The target is the molybdopterin synthase sulfur carrier subunit from Actinomycetes.

Target sequence: MQLTVRYFAGARAAAGRTEETAPAGRSLDELTTELAERHGERLAAVLRVASFLVDGVACHDRQVPLPAGATIDVLPPFAGG

Starting binder sequence: DELVEEIIRLIREVDRLLERFERAAGRNRRNREVLEFLRRLFRNVVDAFENGDSDEEQYARYIDELGDVLELVRRYLRKLTR

The two are predicted to dock like this:
Amino acid sequence: MQLTVRYFAGARAAAGRTEETAPAGRSLDELTTELAERHGERLAAVLRVASFLVDGVACHDRQVPLPAGATIDVLPPFAGG
Amino acid sequence: DELVEEIIRLIREVDRLLERFERAAGRNRRNREVLEFLRRLFRNVVDAFENGDSDEEQYARYIDELGDVLELVRRYLRKLTR
């Protein structure tokens, strides 16, 4: 199953879209690297400081494989950041 | 001021739903962690609104960000109560 990536606030602006899919079998680190390659340095900078929810659970370990079919919420610092 | 009224409305609704989230999360550590994260996002926007210089572009940004917080709270609250 594919991953679903949802972008919020400044991440939405940097990615140029509200959501997209990505291949399964990724860790968060791998996913963010691929998204940065897909969309460029503006998004890459956002991803370095963003927080991530994986199926509604905060994900701090970027090396752990993401669950199949997971939804990844990309949450940059809101207001003031 | 229509933008300010919308911001206040969104703040009240997010605050109400975060209270429901807290009750639904109970003692579950993962759900409490999500709650704390959502509270931090909300607090950042509220603090910016209360303390920042105010213009229409900033107010529109706060409305957009509060709308995102509201969507997240609603979505994960439904998962907790399902």

All structures and changes in binding described here were predicted by computation, not measured.

The first design, E33D+E65Q, underperformed the starting binder in silico. It shortened an acidic side chain on the binder's second helix and neutralized another on the third. Neither sequence could be placed reliably on the target, so no contacts explained the difference, and the starting binder remained the parent.

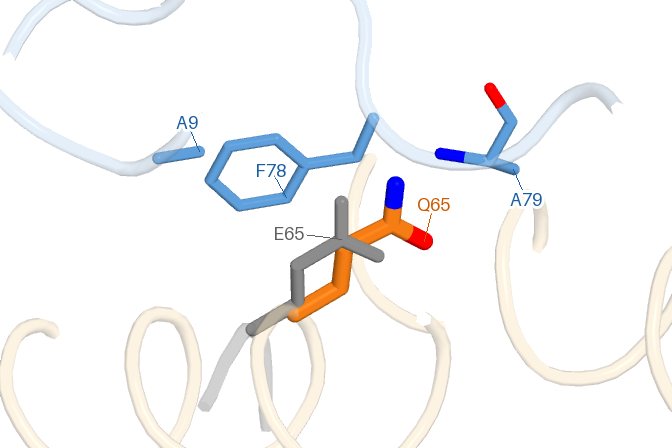
E65Q near target Ala9, Phe78 and Ala79, with the old side chain in gray, the new one in orange and target residues in blue. The close-ups each come from a single predicted structure, whose polar contacts are dashed; the text counts only contacts that most of the models share.

R30Y+E33Q was predicted to bind worse than the parent. Two charged residues on helix 2 gave way to an aromatic ring and a neutral amide, and the binding mode remained uncertain.

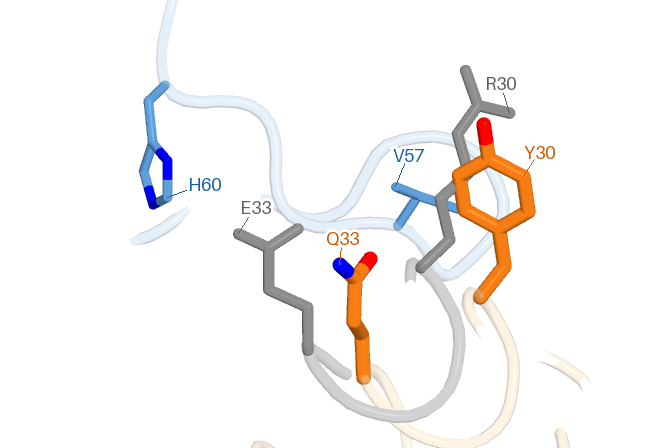
R30Y+E33Q near target Val57 and His60.

With F37Y+A48M, predicted binding was weaker. These mutations added a hydroxyl to one helix 2 side chain and lengthened another, without settling how the binder sat on the target.

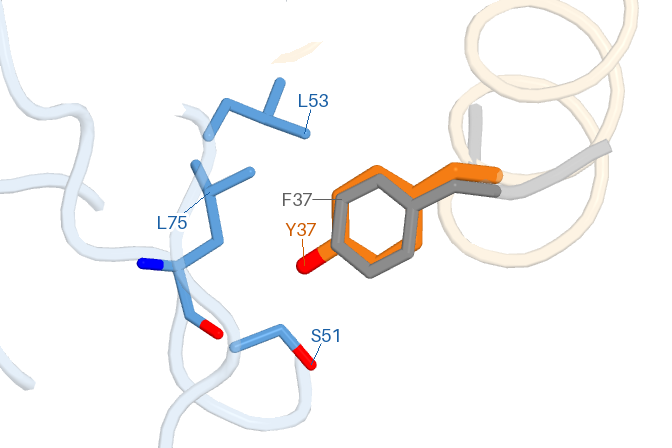
F37Y near target Ser51, Leu53 and Leu75.

D68W underperformed in silico. A small carboxylate on helix 3 became a bulky indole, but without a dependable model of the complex, the lost charge and the added volume could not be told apart as causes.

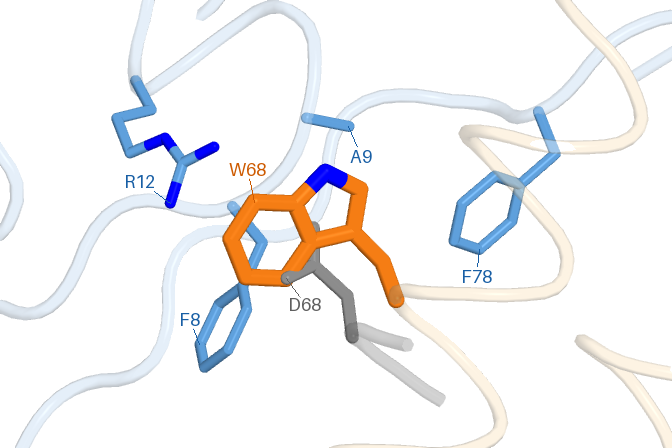
D68W near target Phe8, Ala9, Arg12 and Phe78.

D64W+L72I was predicted to bind worse. It replaced another helix 3 aspartate with tryptophan and introduced a β-branched side chain, which generally suits a helix less well than leucine. The interface was still undefined.

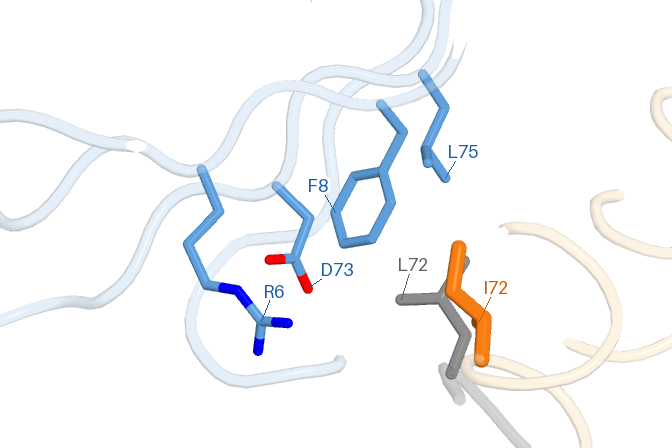
L72I near target Arg6, Phe8, Asp73 and Leu75.

For R30M+V69G, predicted binding was weaker than the parent's. Helix 2 lost a positive charge, and helix 3 traded a hydrophobic residue for flexible glycine. With no trustworthy placement, neither mutation could be singled out.

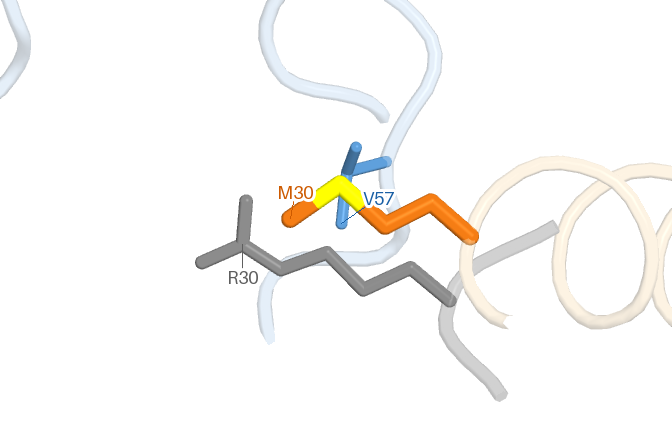
R30M near target Val57.

R30K+L41Q outperformed the parent in silico and took its place. The binder now adopted a well-defined position, with both new helix 2 residues at the interface. Lys30 lay against target Val57, while Gln41 packed against target Phe78 and hydrogen-bonded to its backbone. A glutamine amide can satisfy an exposed loop backbone as leucine cannot, which may have helped, although the two mutations shared the credit.

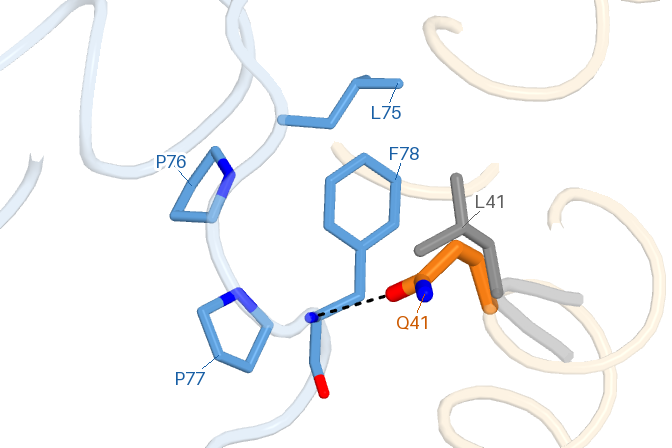
L41Q near target Leu75, Pro76, Pro77 and Phe78.

N44R left predicted binding essentially unchanged. On helix 2, Asn44 had only grazed target Phe78, Ala79 and Gly81, whereas the longer arginine formed a hydrogen bond to the Phe78 backbone. An exposed bond of this kind may barely repay the cost of displacing water and ordering a long side chain. The parent was kept.

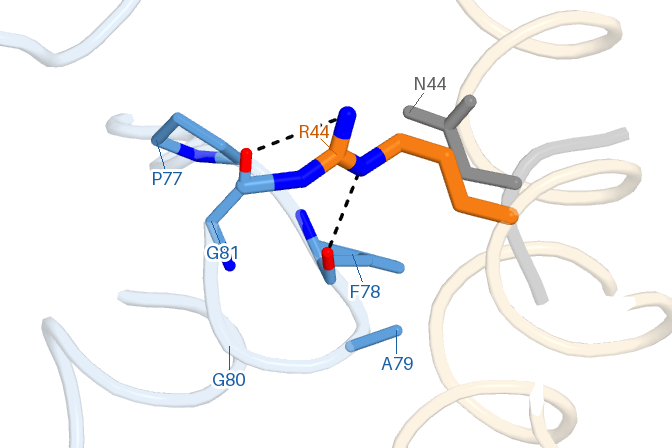
N44R near target Pro77, Phe78, Ala79, Gly80 and Gly81.

L17A+D64E was predicted to bind better and became the parent. Position 17, on helix 1, had no persistent contact with the target as either leucine or alanine. On helix 3, Asp64 had formed a salt bridge with target Arg12, and Glu64 kept it while also packing against the arginine. The extra methylene plausibly improved the fit, though an indirect contribution from Ala17 could not be excluded.

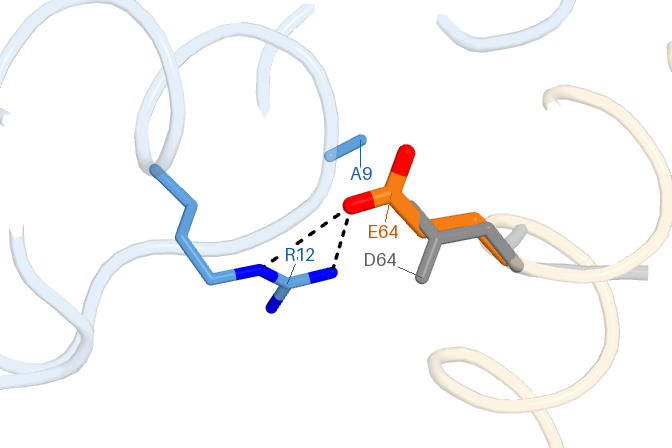
D64E near target Ala9 and Arg12.

With V34L, predicted binding was much stronger, and the mutation was carried forward. Val34, on helix 2, had scarcely reached the target loop from Gly56 to Ala58. Leucine packed against Gly56 and against Leu53 on a target strand, suggesting that it filled a hydrophobic space too deep for valine.

The surrounding contacts shifted as well. Binder Tyr76 left target Leu53 to pack against Asp55 and hydrogen-bond to the Gly56 backbone. The hydrogen bonds from binder Glu33 to target His60 and from binder Gln41 to the Phe78 backbone disappeared, so the large gain did not require them.

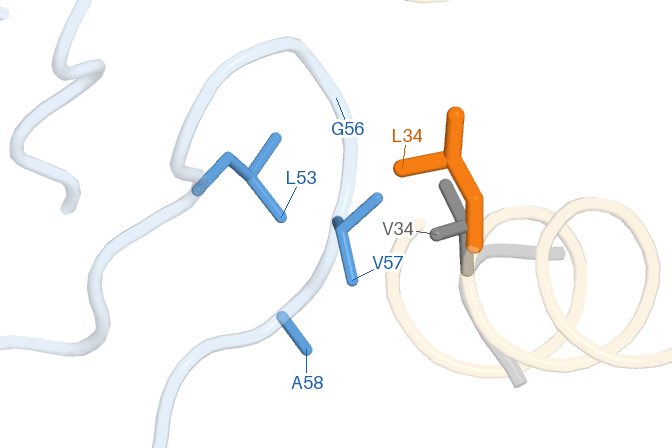
V34L near target Leu53, Gly56, Val57 and Ala58.

E36A performed about as well as the parent in silico and was not retained. Neither glutamate nor alanine at this helix 2 position made lasting contact with the target, which was consistent with the charge being dispensable.

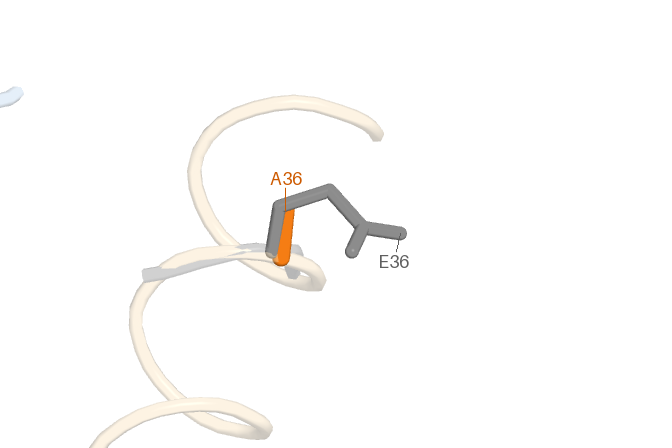
E36A, with no target residue close enough to be drawn.

F37L outperformed the parent in silico and replaced it. Phe37, on helix 2, had packed against target Ser51, Leu53 and Leu75, which the smaller leucine only brushed. Binder Glu33, however, now packed against target Ala58 and His60 and recovered its hydrogen bond to the histidine, while binder Leu34 and Tyr76 lost their packing and hydrogen bond, respectively, to Gly56. Removing the ring may have let the helix settle more favorably on the strands. Direct contact at the mutated position was a poor guide to the result.

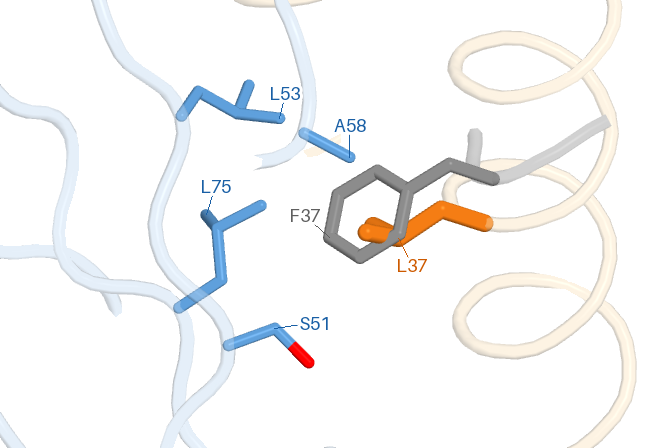
F37L near target Ser51, Leu53, Ala58 and Leu75.

Q41R+V69E was predicted to bind much worse. In the parent, Gln41 was again hydrogen-bonded to the backbone of target Phe78, and both it and Val69 of helix 3 packed against that residue. Arg41 instead packed against target Leu75 and bonded to the Pro76 backbone, while Glu69 made no stable contact.

Binder Ala48 and Tyr62 picked up contacts with Phe78, but Asp68 lost its own, Glu65 lost a hydrogen bond to the target's Ala79 backbone, and Glu33 stopped packing against His60. Introducing two charges around a hydrophobic ring probably disrupted its seating, though their separate effects were unknown. Both mutations were discarded.

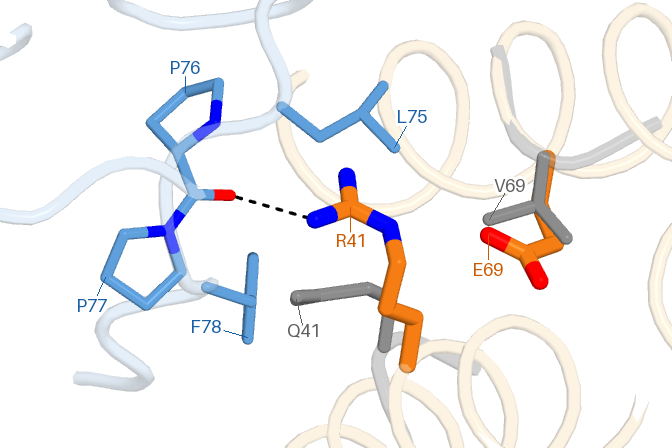
Q41R+V69E near target Leu75, Pro76, Pro77 and Phe78.

E65I+D68Q underperformed the parent by a wide margin in silico. On helix 3, Ile65 preserved the packing of Glu65 against target Phe78 but lost the hydrogen bond to the Ala79 backbone. Gln68 retained the contact with target Phe8 and the bond to the Ala9 backbone, but it left Phe78 and merely packed against Arg12, with which Asp68 had formed a salt bridge.

The salt bridges from binder Glu64 to Arg12 and from Glu71 to target Arg6 also broke, and binder Tyr76 exchanged its packing against Asp55 for a bond to the Gly56 backbone. The pattern suggested that this arginine-bearing face preferred an acidic partner. The parent was unchanged.

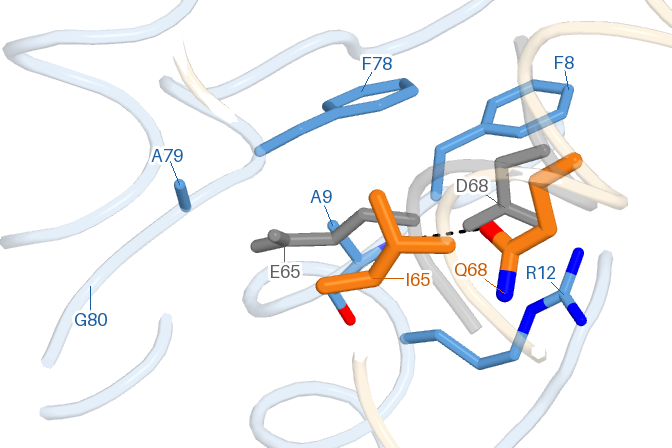
E65I+D68Q near target Phe8, Ala9, Arg12, Phe78, Ala79 and Gly80.

For N44R+Y62R, predicted binding was about the same as the parent's. Arg44, like the asparagine before it, only skimmed the target's C-terminal loop. On helix 3, Arg62 packed against target Ala79, whereas Tyr62 had made no regular contact. This peripheral addition apparently offered little, and neither mutation was kept.

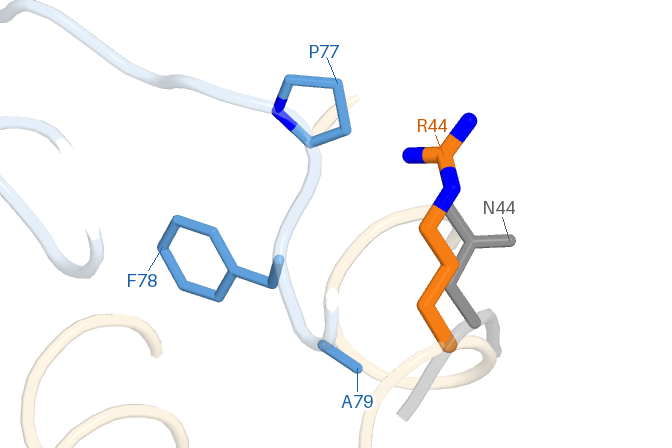
N44R near target Pro77, Phe78 and Ala79.

Q41L+V45M was predicted to bind worse and was set aside. Leu41 still packed against target Phe78 but could not make glutamine's hydrogen bond to the backbone. Met45, a turn farther along helix 2, kept valine's contact with Phe78 and extended to Ala79. Binder Arg61 and Tyr62 also gained contacts with Ala79, and Glu65 with Ala9. The added packing may have failed to offset the lost bond, or methionine may have crowded the site.

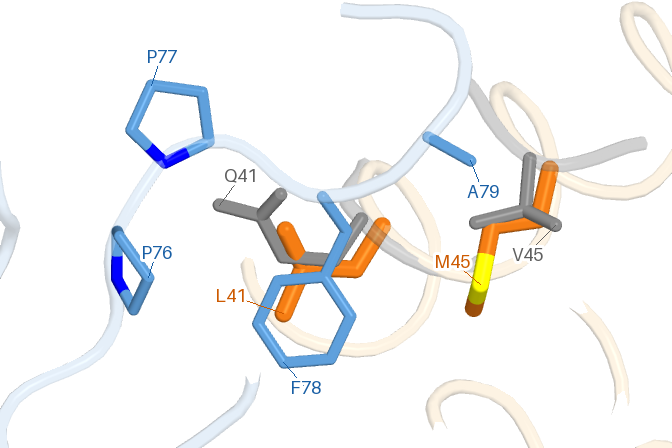
Q41L+V45M near target Pro76, Pro77, Phe78 and Ala79.

The best design overall carried L17A+R30K+V34L+F37L+L41Q+D64E. It was predicted to bind much better than the starting binder, with a confidently modelled interface.

Final binder sequence: DELVEEIIRLIREVDRALERFERAAGRNRKNRELLELLRRQFRNVVDAFENGDSDEEQYARYIEELGDVLELVRRYLRKLTR

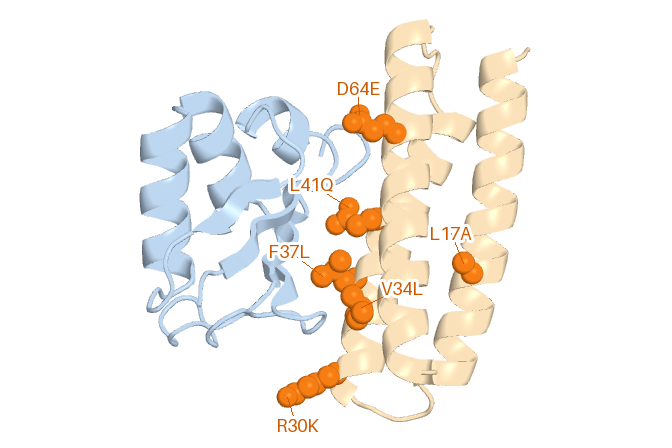
The final complex, with the target in pale blue, the binder in pale orange and side chains that differ from the start as orange spheres.

The predictions favored a binder that surrounded target Phe78 with small hydrophobic residues, Val45 and Val69, and with side chains able both to pack and to hydrogen-bond to the loop backbone, Gln41 and Glu65. They also favored acids on helix 3, with Glu64 and Asp68 facing target Arg12 and Glu71 facing Arg6. Binder Arg75 remained close to Arg6, a possible repulsion that went untested.

Over the target's strands, single mutations supported leucine at binder position 34, where it reached Leu53, and at 37, where it was preferred to phenylalanine. Binder Leu72 covered target Phe8 and Leu75. At the rim, binder Lys30 met Val57, Glu33 bonded to His60, and Tyr76 bonded to Asp73.

The changes to avoid, judged mostly from paired mutations, were new charges at positions 41 and 69, loss of the carboxylates at 65 and 68, and leucine at 41 combined with methionine at 45. Alanine at 36 and arginine at 44 or 62 brought no predicted benefit.